# Substitutions in a minibinder against PTS glucose transporter subunit IIB

The target is PTS glucose transporter subunit IIB from Vibrionaceae.

Target sequence: MLNRLRQFFHFLTKTNPNIEQEVDDVIAALGGLDNILQSGACATRLRMHLNDTGRVDSEALKQLGAFGVVRLDKQNVQVIFGLKANSYSQLIEQKLQQLK

Starting minibinder sequence: MSKEEKVIKVWSKFSKIFEKYNVTIEPDFGNGNISIFYYGDDDGRETPLTTISFSDSISEKELEKKFKKALKEIVPKVKKLLN

Co-folded model of the target and the binder:
């Protein structure tokens, strides 16, 4: 018999149990962690400052749930991920700070 | 299947065609709308083209019809932007 606290905790852990793997896959699709200079988000878009947007794999990002990939210039790209954009941005930024 | 999953699934059938015209979507699931916009300008400007409205109970078949209609609407609009 599950109580309400255990059900709520299990719901939270089950809503995205693969978040670390998803973020690793997103990083790979962005050309690897060494291609990423800065990560941010605005509403539903992951905003990335990269060394080279030419290394971005748009098809991989779409397979990961992106609705679209907007390349602004050679170093700036926006990935339309919806509500998970903010979570991805924060986890990517944490990984970048661990390298410093 | 959630409405988010339905939009992802149906959009995957159209995304390559829309992107050929430098058009993509931005869903707003809270309000039941999908914005469809052109992003082919060199300065990063986005031009709104049309909007799909949908209910929480929309079927994949009805959503597909809406994307087919939107495709017919956006092609002449994009061609005007390029001229």

Nothing here is measured in an assay; all structures and effects on binding are computed predictions.

## M1D and I25M

M1D with I25M is predicted to be a large loss for binding. Binder M1 has no stable target contact, whereas I25, in the first strand, rests against target F67. Flexible methionine may fit that ring less well than branched isoleucine, but the candidate cannot be placed reliably on the target, so the cause is uncertain. The starting design is retained.

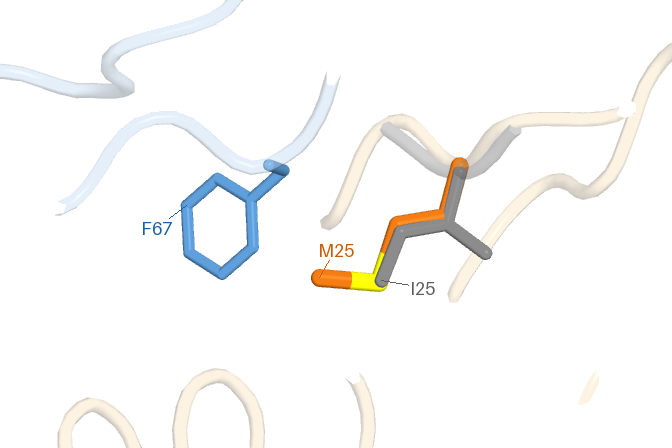
I25M beside target F67, overlaid on the earlier design's pose, with the old side chain gray, the new one orange and the target blue. Only one of the repeated predictions is pictured each time, with dashes for its possible hydrogen bonds; the text counts only contacts that most of the models share.

## E19G and P27F

Relative to the best design so far, E19G with P27F makes the modelled interaction much weaker. Binder E19, in the first helix, forms a salt bridge with target K62, and binder P27, in the first strand, lies against target F67. No dependable complex emerges after the substitutions. Glycine gives up the charge and may loosen the helix, while phenylalanine may be too bulky. Neither is kept.

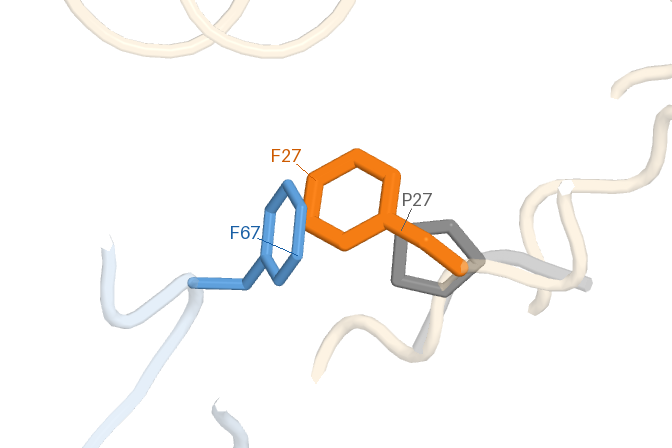
P27F beside target F67, overlaid on the earlier pose.

## E19M and T50R

The E19M and T50R candidate is expected to bind much more weakly than the best design so far and is set aside. Methionine cannot maintain the salt bridge to target K62, and binder T50, in the third strand, has no persistent contact to lose. With the new binding geometry uncertain, either substitution could be responsible.

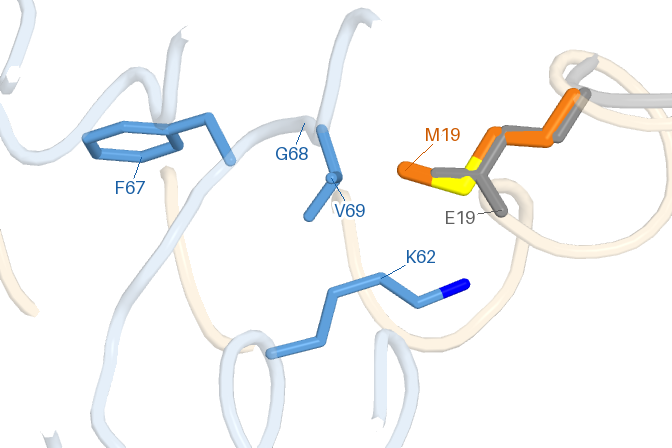
E19M near target K62, F67, G68 and V69, overlaid on the earlier pose.

## E26Y and P27E

E26Y with P27E rates as a major setback for predicted binding. In the first strand, binder E26 hydrogen-bonds to target T44, pairs with target R45 and leans on target I80. Tyrosine cannot reproduce the charge pairing, and glutamate at binder position 27 would put a charge beside target F67. Both could hurt, although the model offers no reliable arrangement to confirm this. The starting design stands.

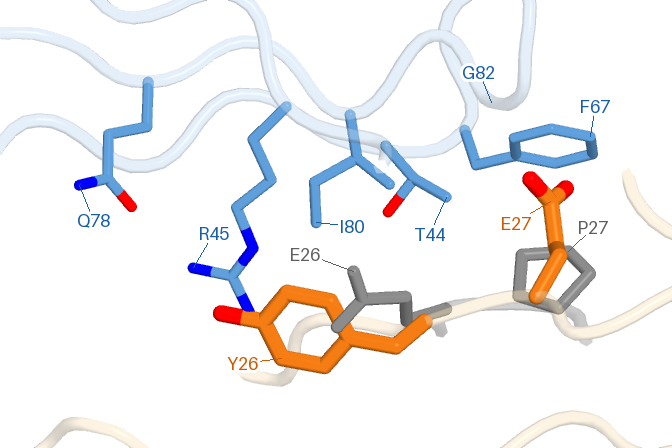
E26Y and P27E near target T44, R45, F67 and I80, overlaid on the earlier pose.

## T24S and G40L

T24S with G40L is a predicted gain for binding, and both are carried forward. In the first strand, binder S24 preserves threonine's hydrogen bond to the backbone of target F67 but gives up packing against target G68. Binder loop residue L40 only grazes target R71.

Elsewhere, binder V7 now meets target F67, binder Y39 hydrogen-bonds to the backbone of target V69, and the backbones of binder D42 and target R71 pair. The gain may come from this broader adjustment and cannot be assigned to either substitution alone.

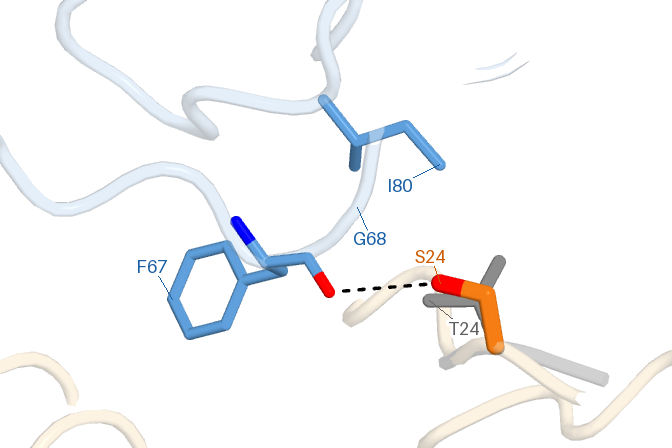
T24S with target F67, G68 and I80.

## V7E and G44L

Compared with the best design so far, V7E with G44L makes the computed interaction much weaker, and both are dropped. Binder V7, in the first helix, contacts target F67, while binder loop residue G44 just brushes target L72. The candidate's placement is unresolved. A charge beside the aromatic ring, or a loop deprived of glycine's flexibility, could account for the loss.

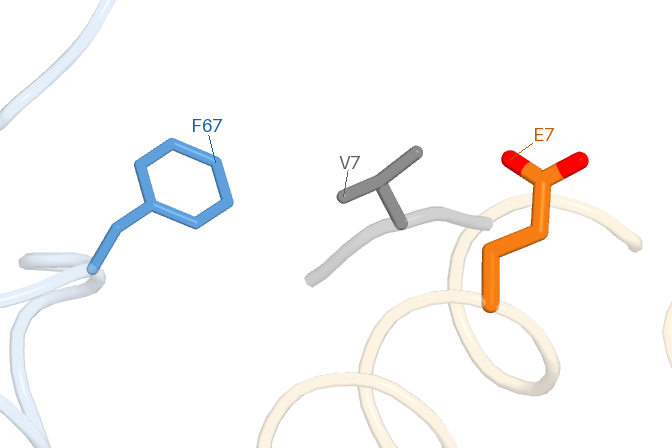
V7E beside target F67, overlaid on the earlier pose.

## W11L and F37I

The W11L and F37I candidate is predicted to show far weaker binding and is not retained. Binder W11, in the first helix, both packs against target F67 and hydrogen-bonds to its backbone. Binder F37, in the second strand, covers target V70 and I80. The smaller replacements may leave these nonpolar surfaces poorly covered, though there is no trustworthy complex to inspect.

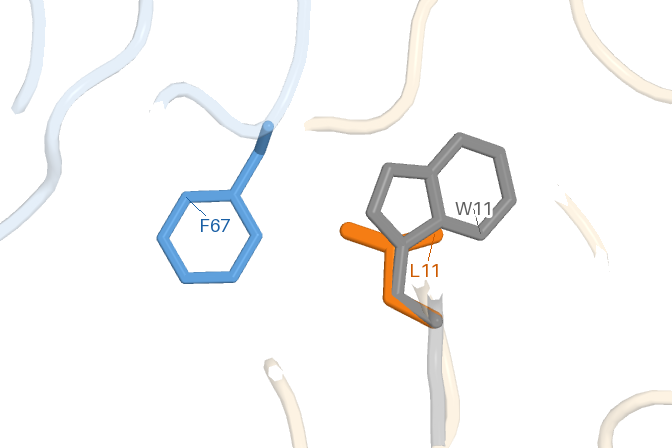
W11L beside target F67, overlaid on the earlier pose.

## I8Q and S12K

I8Q with S12K counts as a large win for predicted binding, and both substitutions in the first helix are kept. Binder Q8 lies against target F67, as isoleucine does, and adds a hydrogen bond to the backbone of target G65. Binder position 12 goes from no lasting contact to a glancing one with target K62, and binder D42 gains packing against target D73. Glutamine's combination of packing and hydrogen bonding is a plausible explanation, but its effect is not isolated.

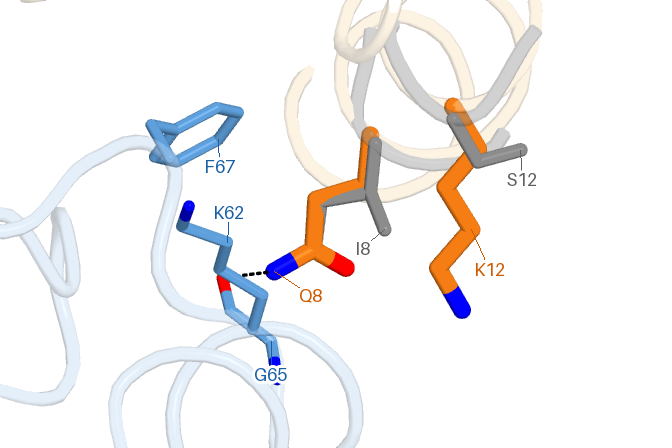
I8Q and S12K with target K62, G65 and F67.

## E19F and D41L

By the model's account, E19F with D41L is a gain for binding, and the candidate becomes the best design so far. Binder E19 pairs with target K62 but also sits near the like charge of target E59. Phenylalanine exchanges both interactions for packing against target K62, F67 and G68, which may be a favorable trade. Binder loop position 41 loses its contact with target R71.

Binder I25 gains a backbone hydrogen bond with target F67, and binder Y39 now bonds to the backbone of target R71. In return, target F67 loses its hydrogen bonds with binder W11 and S24 and its contact with binder F29.

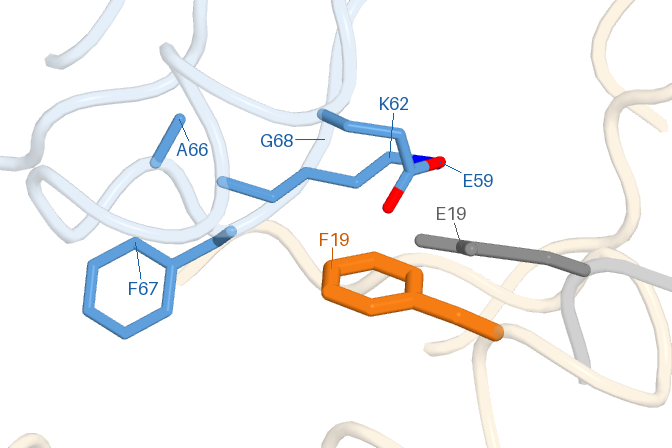
E19F with target E59, K62, F67 and G68.

## I25M and Y39F

Against the best design so far, I25M with Y39F makes the predicted interaction much weaker, so neither is adopted. Binder M25 retains the packing and backbone bond with target F67. Binder loop residue F39 touches target V70 and R71 but loses tyrosine's hydrogen bond to the R71 backbone. Binder V7 also leaves target F67, and binder Q8 loses its bond to target G65. The missing hydroxyl may matter, although I25M appears in an earlier large loss too.

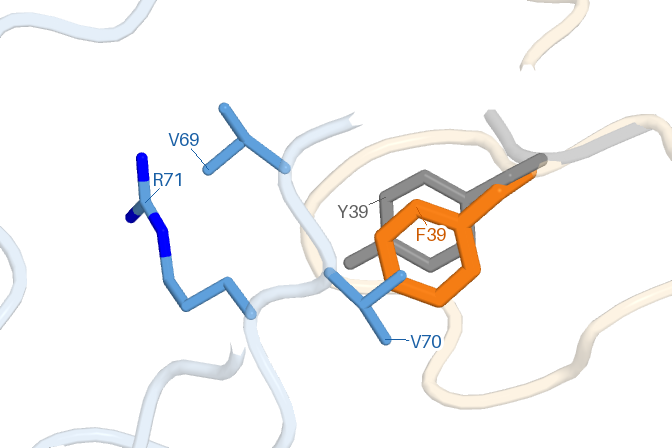
Y39F with target V69, V70 and R71.

## F19W and E26R

The F19W and E26R candidate is expected to bind far less tightly and is discarded. The model settles on no clear binding mode. Arginine at binder position 26 would face target R45 with a like charge in place of a salt bridge. Tryptophan may also overfill the space that binder F19 occupies against target K62, F67 and G68.

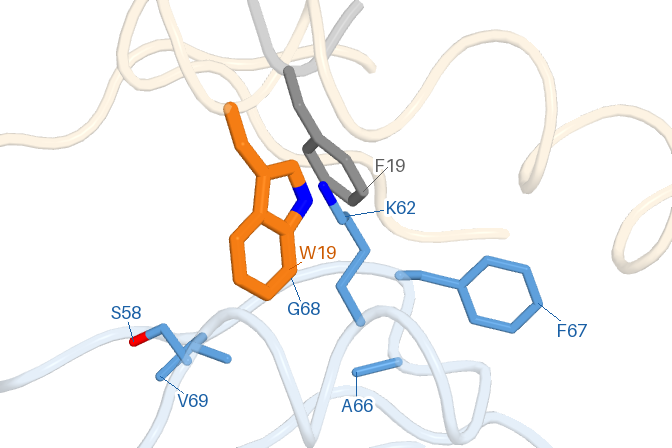
F19W with target S58, K62, F67 and G68.

## F19E and S24T

F19E with S24T, which restores the starting residues at these positions, rates as a setback for predicted binding and is not kept. Binder E19 recovers the salt bridge to target K62, along with its proximity to target E59, and lacks the ring's contacts with target F67 and G68. Binder T24 and W11 again bond to the target F67 backbone, while binder I25 and Y39 lose their bonds to the target backbone. The restored contacts apparently do not repay those lost.

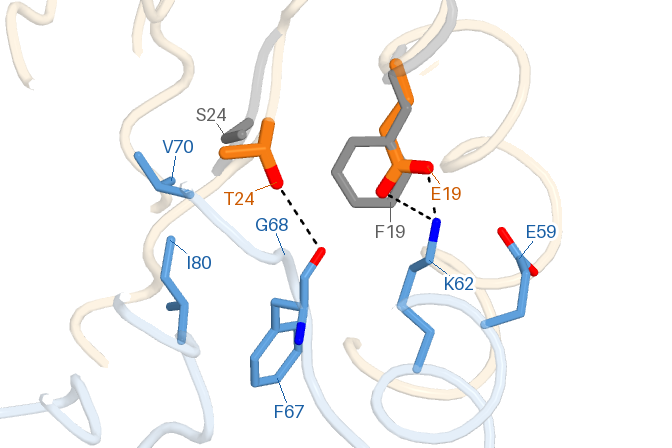
F19E and S24T near target E59, K62, F67 and G68, with the old binder overlaid on the new pose.

## F19Q and I25V

F19Q with I25V is a large computed loss for binding, leaving the best design so far unchanged. Binder Q19 touches and hydrogen-bonds to target K62 but no longer covers target F67 and G68. Binder V25 still meets target F67, without the backbone bond. Reduced coverage of this target segment may explain the result, despite the return of binder W11's hydrogen bond to it.

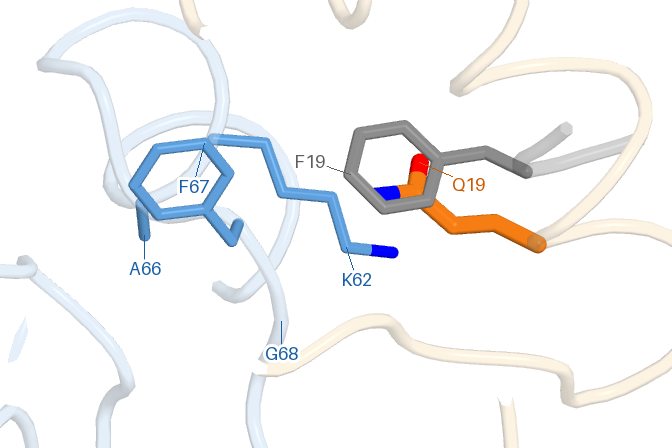
F19Q with target K62, A66, F67 and G68.

## S24T and E46I

Relative to the best design so far, S24T with E46I weakens the modelled interaction, and the pair is set aside. Binder T24 packs against target G68, which serine only skims. Binder loop residue E46 forms a salt bridge with target R45, whereas isoleucine makes no stable contact. Binder I25 also loses its backbone bond, and binder F37 leaves target V70 and I80, so the missing charge may be only part of the cause.

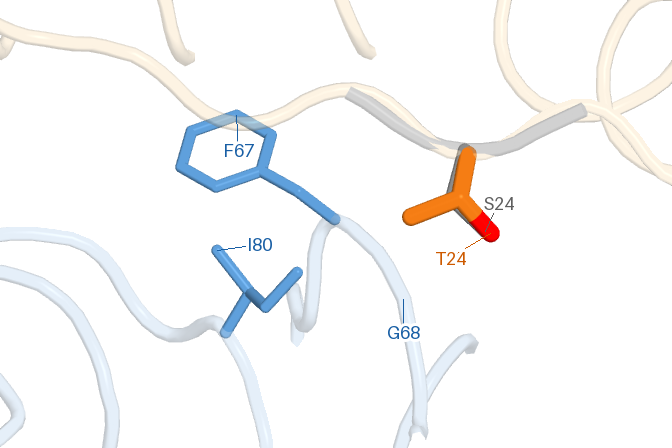
S24T with target F67, G68 and I80.

## Q8L and F19D

The Q8L and F19D candidate is predicted to bind much more weakly and is not carried forward. Binder L8 contacts target G65 and F67, but its side chain cannot hydrogen-bond. Binder D19 pairs with target K62 near the negative target E59 and forfeits the ring's packing. Binder I25 and Y39 again lose their bonds to the target backbone, and contacts gained elsewhere seem insufficient to compensate.

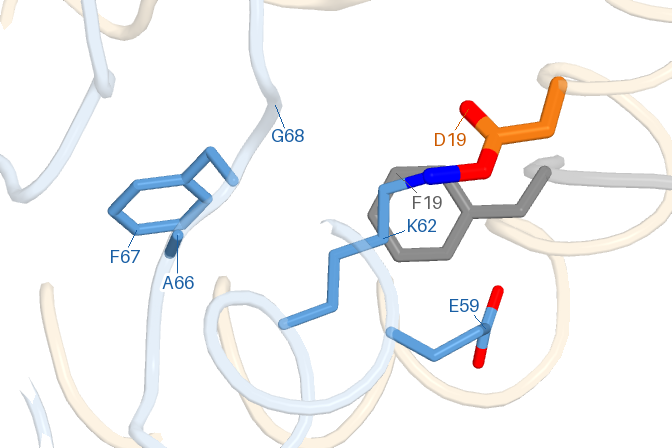
F19D with target E59, K62, F67 and G68.

## E26Q and P27L

E26Q with P27L counts as a major setback for predicted binding, and neither is retained. Glutamine resembles binder E26 in size but lacks the charge that pairs with target R45. Leucine removes proline's backbone constraint beside target F67. Either could matter, and the complex is too uncertain to distinguish them.

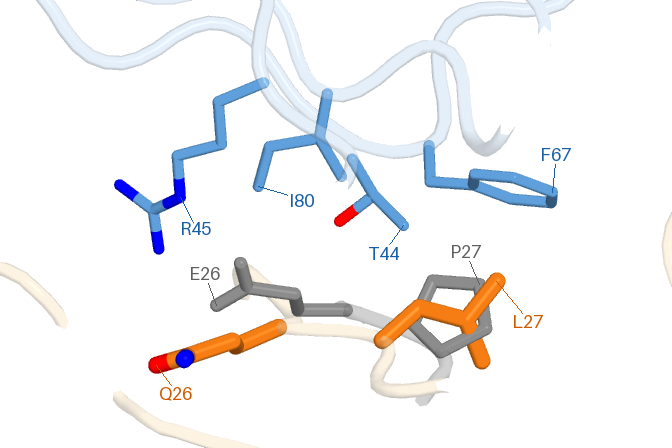
E26Q and P27L near target T44, R45, F67 and I80, overlaid on the earlier pose.

## P27V and E46T

P27V with E46T is predicted to be a large loss for binding and is dropped. Binder V27 preserves contact with target F67, while binder T46 loses the salt bridge to target R45. The missing charge pair is the visible explanation, although proline's rigidity may also contribute.

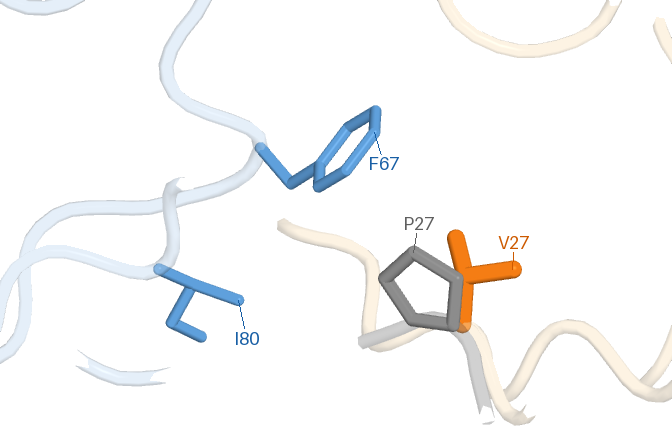
P27V with target F67 and I80.

## Q8I and E46T

Compared with the best design so far, Q8I with E46T makes the computed interaction much weaker, and neither is kept. No reliable placement results. The new side chains can supply neither binder Q8's hydrogen bond to target G65 nor binder E46's salt bridge to target R45, which plausibly loosens the interface at both sites.

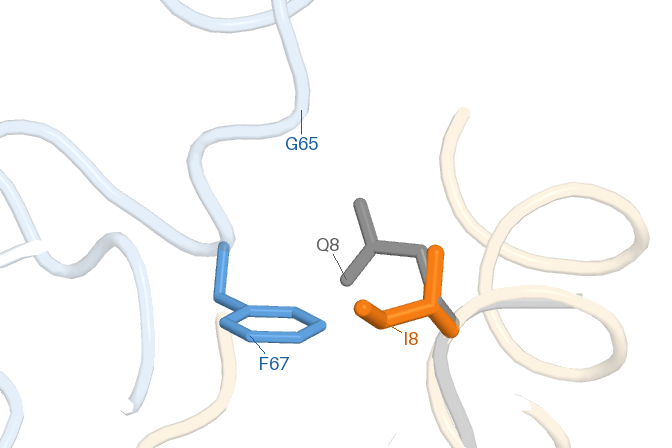
Q8I near target G65 and F67, overlaid on the earlier pose.

## Final design

The highest-ranked design in the series carries I8Q, S12K, E19F, T24S, G40L and D41L. It is predicted to bind far better than the starting design, and its interface is modelled with confidence.

Final sequence: MSKEEKVQKVWKKFSKIFFKYNVSIEPDFGNGNISIFYYLLDDGRETPLTTISFSDSISEKELEKKFKKALKEIVPKVKKLLN

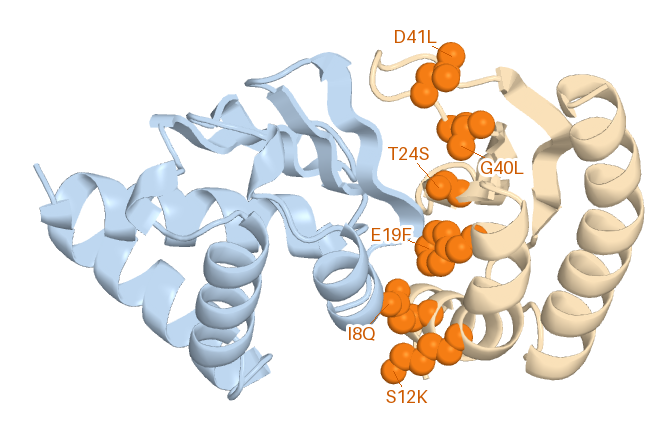
The final complex, with the target pale blue, the binder pale orange and side chains that differ from the start as orange spheres.

## What the predictions favor

The predictions favor a binder that surrounds target F67, here with V7, Q8, W11, F19, I25 and P27, and bonds to the nearby backbone through Q8 and I25. Glutamine appears preferable to isoleucine or leucine at binder position 8. At position 19, phenylalanine appears preferable to acidic or polar residues, but hydrophobicity is no guarantee, since candidates with methionine or tryptophan fare poorly.

Binder E26 and E46 supply the negative charge favored opposite target R45. Aromatic binder F37 covers target V70 and I80, and binder Y39 combines packing on target V70 with a bond to the target R71 backbone.

Because substitutions come in pairs, these individual preferences remain inferences. Taken together, the predictions argue against removing either acid facing target R45, placing acids at binder positions 7 or 27, shrinking the binder's interface aromatics, or replacing its I25 or P27.